The target was a putative ubiquitin conjugating enzyme (MmsB) from Dikarya.

Target sequence: MAAKIPRNFRLLEELEKGEKGLGAEACSYGLADGEDMMMSNWNGTILGPPHSVHENRIYSVQIHCGPDYPDNPPTIQFISRVNIPCVDQKTGKVDPAKLPCLAQWKREYTMETILLEIRRYMALPQHKKLPQPPEGTNF

Starting binder sequence: SNERYRALSPAGRAEARVRFSPIMDLIERQKEVYAAQADGEEREEVKRRFSDIRGRFREFYDAAA

Backbone model:
Amino acid sequence: MAAKIPRNFRLLEELEKGEKGLGAEACSYGLADGEDMMMSNWNGTILGPPHSVHENRIYSVQIHCGPDYPDNPPTIQFISRVNIPCVDQKTGKVDPAKLPCLAQWKREYTMETILLEIRRYMALPQHKKLPQPPEGTNF
Amino acid sequence: SNERYRALSPAGRAEARVRFSPIMDLIERQKEVYAAQADGEEREEVKRRFSDIRGRFREFYDAAA
């Protein structure tokens, strides 16, 4: 069952930007499986922001773009452990109600938008000094 | 910092050659599927759009290799 053409080209445009590294210096993303016709499952990374307890840590996340993407936001789940309020400490799932771009999603937002906002969230004064799990641990 | 990040990201952990064939094959398969769902001028436009984006990926991988 084929996805809608607009969704498919949107995801190809995001893939192109992710492969070329043109989006953000501190984030990356790409297909988790190159044979995934629906381009639903993606891997992402976030470089922890400077001047925070996250500095120089590399966080791996999984991004799932459902069949209604980009009308509905993707879901995000951390693989790397991280202690910030928007991430469920048992599952690593990002709570969409707690991240502004997911809580008030607009179809022009992208996977890059989300990753950059999470990075900004890590750097907020109330989050940037939270005790963190050991580097390299996963959920 | 930036070198470490690239080494651990999907783009930084894979050489362009490793990703090239699967991505090109994926776009070609998508082109076949979506073109089959369209008729006449729409089919040709769909084929053109997929060929254009596949060409951009090929140019990128050729330059990165």
């Amino acid at each position: 069952m084929a996805a809608k053409i607009p969704r498919n080209f949107r995801l190809l445009e995001e893939l192109e930007k992710g492969e070329k590294g043109l989006g953000a210096e501190a984030c990356s993303y790409g297909l988790a499986d190159g044979e995934d016709m629906m381009m639903s499952n993606w891997n992402g990374t976030i470089l922890g922001p400077p001047h925070s307890v996250h500095e120089n840590r590399i966080y791996s996340v999984q991004i799932h773009c459902g069949p209604d993407y980009p009308d509905n936001p993707p879901t995000i789940q951390f693989i790397s452990r991280v202690n910030i309020p928007c991430v469920d400490q048992k599952t690593g799932k990002v709570d969409p109600a707690k991240l502004p771009c997911l809580a008030q999603w607009k179809r022009e937002y992208t996977m890059e938008t989300i990753l950059l906002e999470i990075r900004r969230y890590m750097a907020l004064p109330q989050h940037k000094k939270l005790p963190q799990p050991p580097e390299g641990t996963n959920f | 910092s930036n070198e470490r990040y690239r080494a651990l990201s999907p783009a930084g952990r894979a050489e362009a050659r490793v990703r090239f064939s699967p991505i090109m094959d994926l776009i070609e398969r998508q082109k076949e599927v979506y073109a089959a769902q369209a008729d006449g001028e729409e089919r040709e436009e769909v084929k053109r759009r997929f060929s254009d984006i596949r060409g951009r990926f090929r140019e990128f991988y050729d330059a990165a290799a």

All structures and changes in binding came from prediction, not from measurement.

The first mutant changed the binder's serine 1 to aspartate, isoleucine 23 to leucine, tyrosine 34 to lysine and glutamine 37 to asparagine. It was predicted to be very harmful. Ile23 had rested on the target's Leu15 and Glu19, and Tyr34 on its Ile5 and Asn8, while the other two hardly reached it. The mutant could not be placed reliably, so lost packing was only a likely cause.

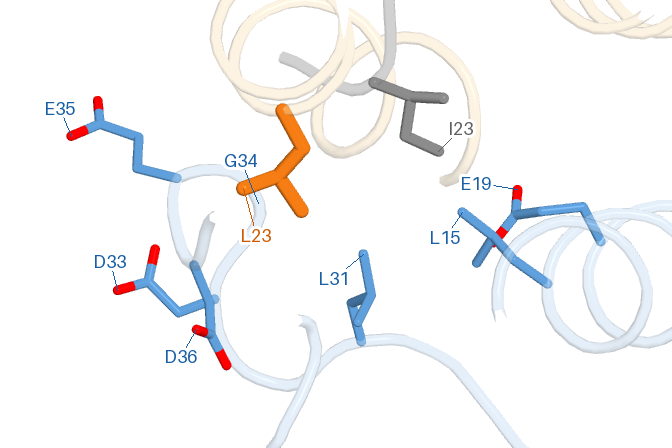
Isoleucine 23 to leucine near target Leu15 and Glu19, with the old side chain gray, the new one orange and target residues blue. Only one of the repeated predictions is pictured each time, with dashes for its possible hydrogen bonds; the text goes by what most predictions agree on, which may be fewer bonds.

Changing the starting binder's isoleucine 23 to threonine and phenylalanine 57 to alanine gave a large predicted loss. Both residues had covered target Leu15 and Glu19, and Phe57 also met Glu16. No dependable complex emerged, perhaps because the smaller side chains left this stretch of target helix uncovered.

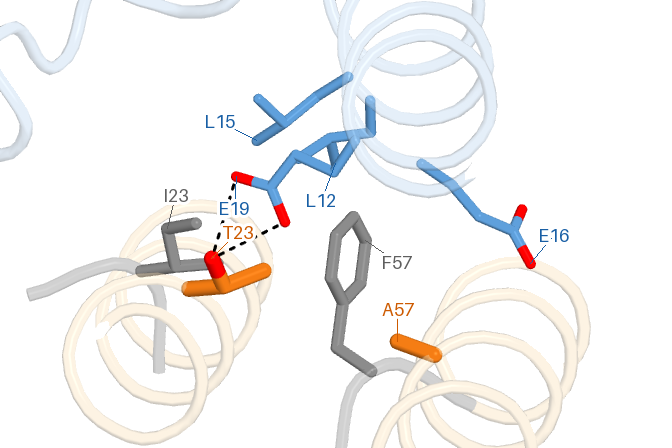
Phenylalanine 57 to alanine and isoleucine 23 to threonine, with target Leu15, Glu16 and Glu19.

Binder serine 9 to histidine with arginine 19 to glutamate was predicted to weaken binding. Ser9 had only grazed target Ser28, but Arg19 had formed a salt bridge with target Glu19. Neither replacement held a steady contact, and putting like charges together probably mattered most.

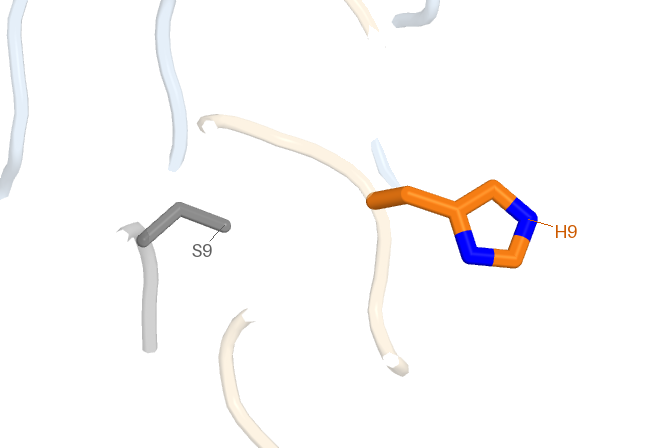
Serine 9 to histidine in the binder.

The next mutant took binder arginine 29 to phenylalanine and isoleucine 53 to leucine, and predicted binding fell sharply. Arg29 had lain against target Met37, and Ile53 against target Leu12. Both replacements were hydrophobic, so shape may have mattered, but there was no reliable model to check.

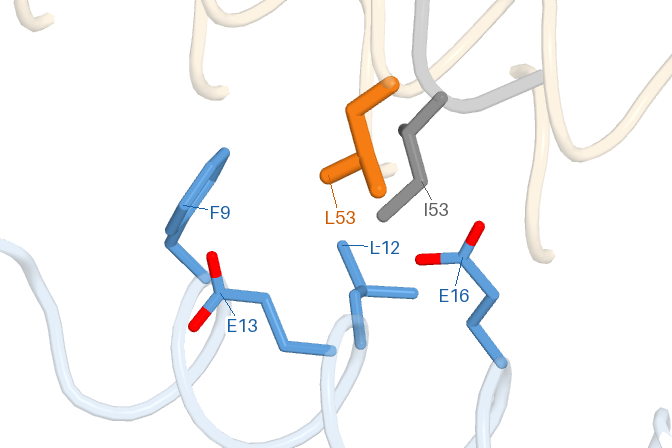
Isoleucine 53 to leucine, with target Phe9, Leu12, Glu13 and Glu16.

Binder asparagine 2 to phenylalanine, tyrosine 5 to leucine, glutamate 15 to alanine and isoleucine 27 to valine together brought a large predicted loss. Tyr5 had sat among the target's Ala26, Cys27, Ser28, Thr45 and Leu47, hydrogen bonding to the backbone there, and Ile27 had touched its Leu12. The other two had made little contact. Losing the aromatic ring was a plausible cause, though the mutant's placement was uncertain.

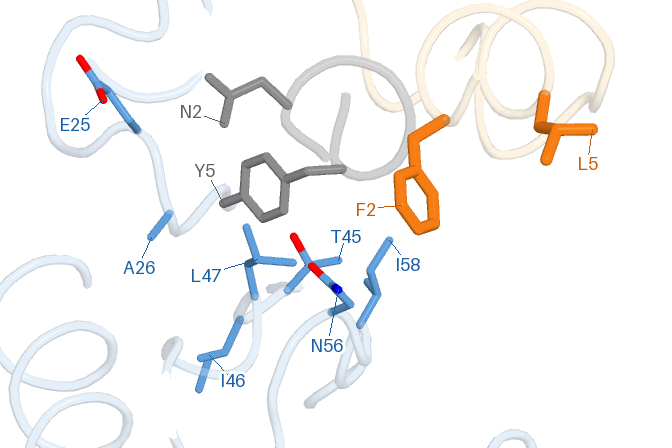
Tyrosine 5 to leucine and asparagine 2 to phenylalanine, with target Glu25, Ala26, Thr45 and Leu47.

Turning binder isoleucine 23 to arginine and arginine 56 to histidine was predicted to weaken binding greatly. The pair put a charge where Ile23 had met the target's hydrophobic Leu15 and removed the arginine that paired with its Glu16. Either could explain why no convincing complex was found.

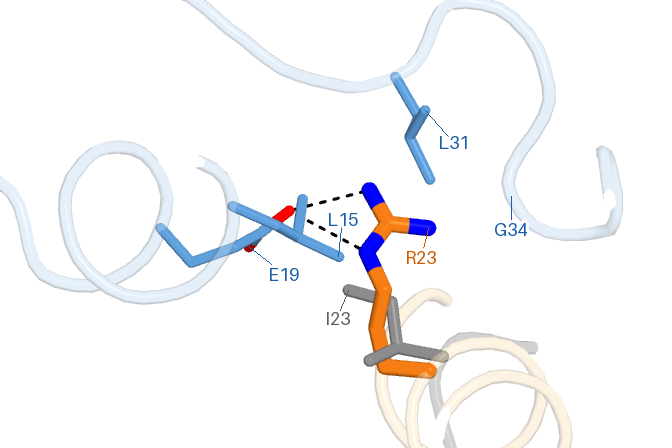
Isoleucine 23 to arginine, with target Leu15, Glu19, Leu31 and Gly34.

Binder tyrosine 34 to glutamine with isoleucine 53 to valine was predicted to be very harmful. Tyr34 had covered target Ile5 and Asn8, and Ile53 target Leu12. The new contacts were unresolved, but the smaller side chains may have fallen short of those surfaces.

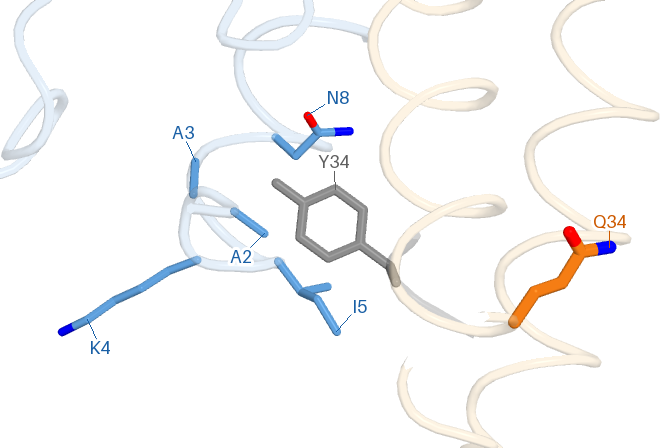
Tyrosine 34 to glutamine, with target Lys4, Ile5 and Asn8.

Another mutant changed binder tyrosine 34 to arginine and phenylalanine 57 to leucine. The predicted loss was large, and no trustworthy structure resulted. The rings had lain on the target's Ile5 and Asn8 and on its Leu15, Glu16 and Glu19, respectively, and the replacements perhaps could not supply such broad, flat faces.

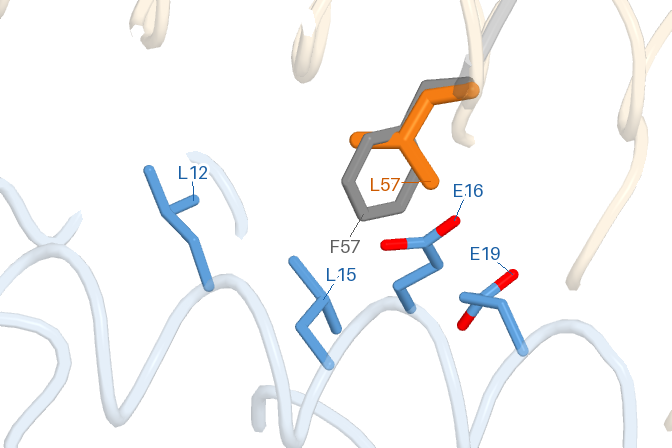
Phenylalanine 57 to leucine, with target Leu12, Leu15, Glu16 and Glu19.

With binder isoleucine 53 to lysine and arginine 56 to tyrosine, binding was predicted to be far weaker. The mutant had no well-defined placement. Lysine would have brought a charge to the hydrophobic contact with target Leu12, and tyrosine could not replace the salt bridge to target Glu16.

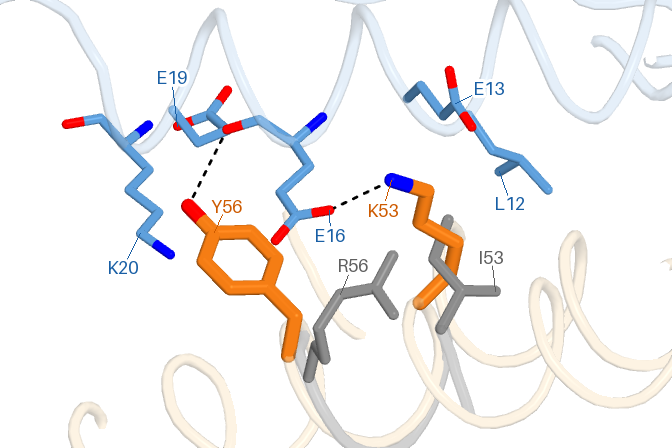
Isoleucine 53 to lysine and arginine 56 to tyrosine, with target Leu12, Glu13 and Glu16.

Binder tyrosine 5 to phenylalanine with valine 46 to leucine was predicted to be helpful, and replaced the starting binder as the best design so far. Phe5 gave up the backbone hydrogen bonds but kept tyrosine's packing partners and added target Ile46 and Ile58. Where Val46 had just brushed target Ile5, the longer Leu46 settled against it and target Phe9. Binder Pro10 also gained contact with target Ser28 and Tyr29. Wider hydrophobic contact probably outweighed the lost bonds, although neither edit was tested alone.

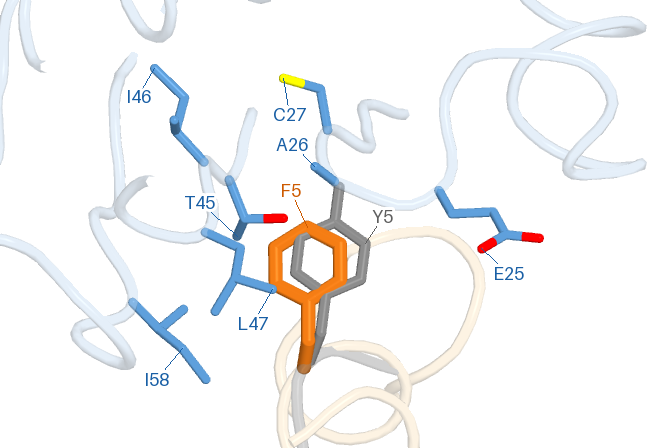
Tyrosine 5 to phenylalanine, with target Ala26, Cys27, Ile46, Leu47 and Ile58.

On that design, binder arginine 56 to histidine and tyrosine 61 to histidine gave a large predicted loss. Arg56 had paired with target Glu16, and Tyr61 had hydrogen bonded to target Glu19. Histidine, shorter and mostly uncharged, probably served these carboxylates poorly, though no reliable complex showed it.

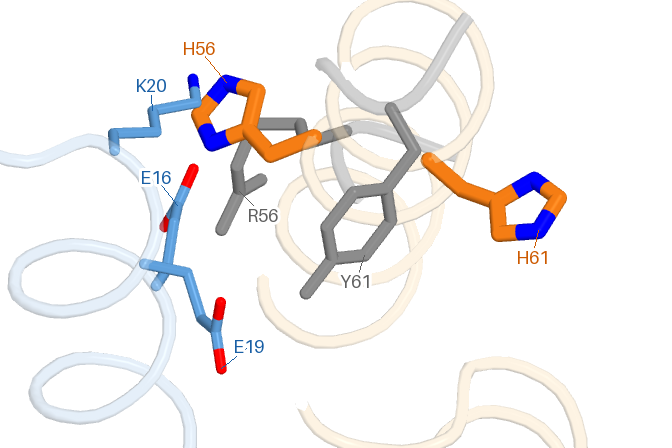
Arginine 56 to histidine and tyrosine 61 to histidine, with target Glu16, Glu19 and Lys20.

Changing binder leucine 8 to methionine and tyrosine 34 to lysine was predicted to be very harmful. Leu8 had touched target Ile58, and Tyr34 target Ile5 and Asn8; the new contacts could not be determined. Lysine, glutamine and arginine at position 34 had now all accompanied large predicted losses, suggesting that the ring mattered, although each came with other edits.

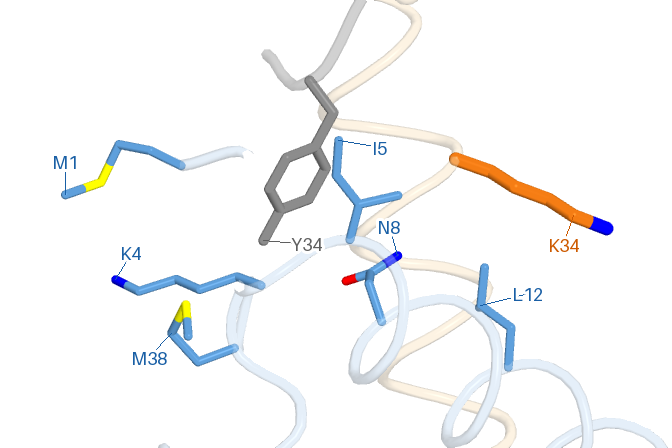
Tyrosine 34 to lysine, with target Lys4, Ile5 and Asn8.

Binder phenylalanine 5 to glycine with leucine 26 to valine was predicted to weaken binding severely. Glycine removed the ring that had spanned the target patch around Cys27 and Leu47, and may have loosened the binder's first helix. Valine shortened the side chain that had reached target Met37 and Met39. Without a dependable structure, the cause stayed uncertain.

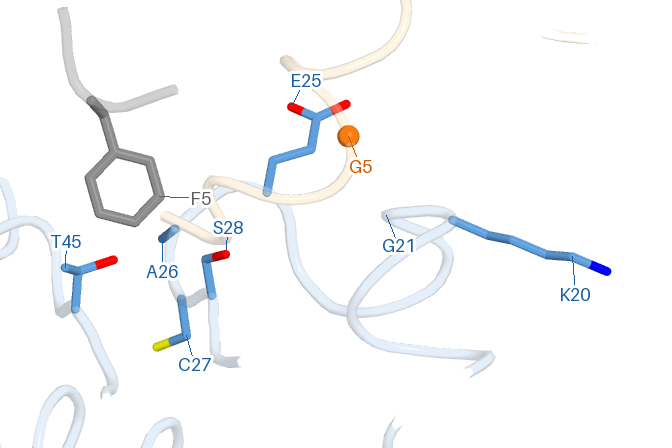
Phenylalanine 5 to glycine, with target Ala26, Cys27, Ser28 and Thr45.

Binder alanine 11 to asparagine with arginine 29 to histidine was predicted to be harmless but no real help, and was not kept. Both old residues had only skimmed the target. Asn11 hydrogen bonded to its Ser28 and the backbone of its Gly18, and His29 leaned on its Met37. However, binder Gln30 and Val33 stopped packing against that methionine, as did Ile23 against target Glu19, which may have cancelled the new contacts.

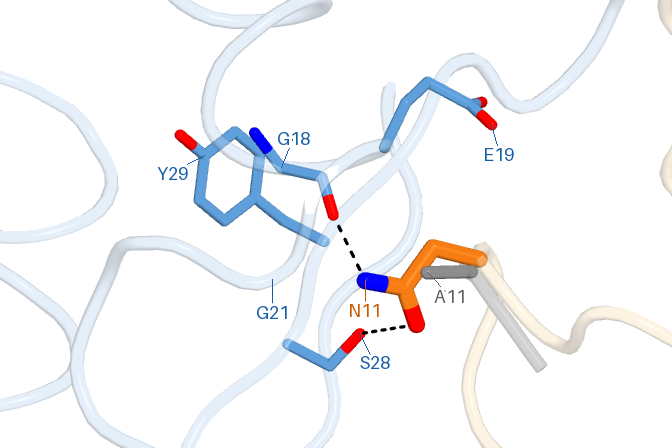
Alanine 11 to asparagine, with target Gly18, Glu19 and Ser28.

The next mutant combined binder proline 22 to leucine, isoleucine 27 to valine, glutamine 30 to asparagine and arginine 49 to methionine. It gave a predicted gain and became the best design so far. Leu22 rested on target Gly34, which proline had scarcely reached, and Val27 still met target Leu12. Asn30 preserved the hydrogen bonds to the target's Asn8 and Met37 backbone, and Met49 offered its Phe9 an uncharged partner. Binder Arg29 and Tyr34 gained hydrogen bonds to the backbone of target Glu35 and Asn8, respectively, while Leu46 left target Ile5 and Phe9. Removing a proline from a helix may also have helped, but no single edit could be credited.

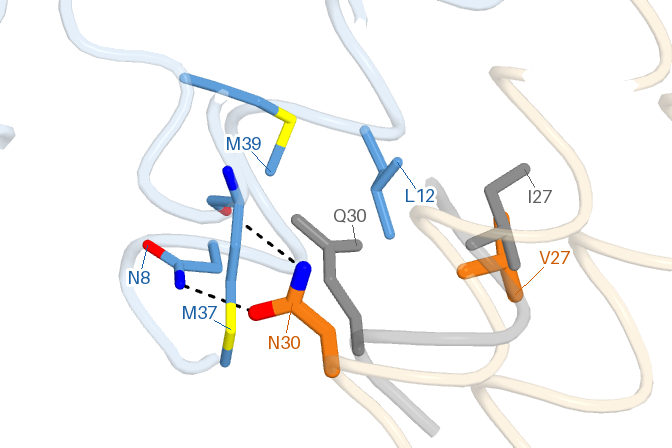
Glutamine 30 to asparagine and isoleucine 27 to valine, with target Asn8, Leu12, Met37 and Met39.

Adding binder phenylalanine 20 to leucine and phenylalanine 60 to methionine was predicted to strengthen binding, and both edits were kept. Phe20 had held no steady contact, and Leu20 only grazed target Glu19. Met60 retained the ring's contacts with target Glu19 and Lys20 and added Glu16, perhaps because a flexible chain fitted better along their aliphatic stems. Binder Phe5 also moved from target Ala26 and Cys27 to Glu19, and binder Arg4 from target Ile58 to Lys20, so the benefit may have been partly indirect.

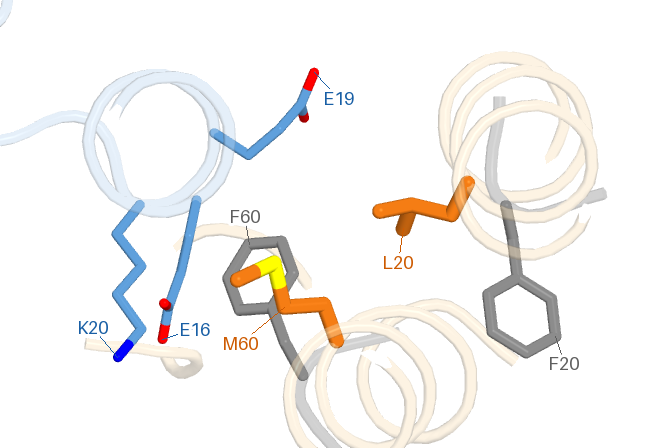
Phenylalanine 60 to methionine and phenylalanine 20 to leucine, with target Glu16, Glu19 and Lys20.

That mutant was the best overall, with a confidently modelled interface and a large predicted gain over the start. It carried Phe5, Leu20, Leu22, Val27, Asn30, Leu46, Met49 and Met60.

Final binder sequence: SNERFRALSPAGRAEARVRLSLIMDLVERNKEVYAAQADGEEREELKRMFSDIRGRFREMYDAAA

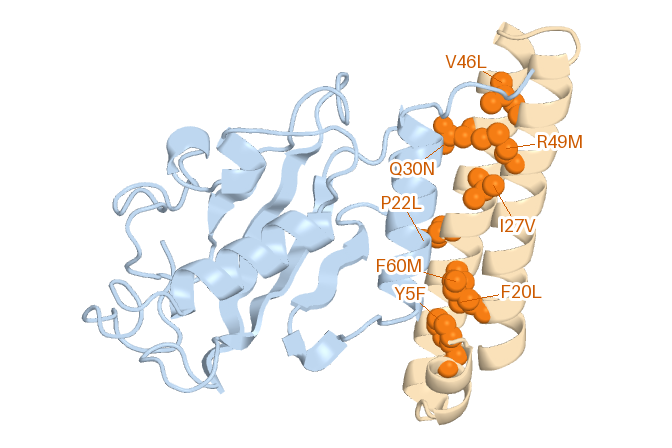
The final complex, with the target pale blue, the binder pale orange and side chains that differed from the start as orange spheres.

Overall, the predictions favored a hydrophobic face along the target helix bearing Phe9, Leu12 and Leu15, supplied by binder Ile23, Val27, Met49, Phe50, Ile53 and Phe57. Beside it, binder Leu26 and Val33 covered target Met37, and Leu46 met target Ala3 and Pro6. Target Asn8 was best served by tyrosine at binder position 34 and an amide at 30. Target Glu16 and Glu19 favored arginines at binder positions 56 and 19, with Met60 lying alongside. An aromatic residue appeared preferable at binder position 5, although its partners shifted.

The predictions argued against charges at binder positions 23 and 53, an acid at 19, replacing Arg56, and removing the rings at 5, 34 and 57. Because every mutant combined edits, each of these preferences remained an inference.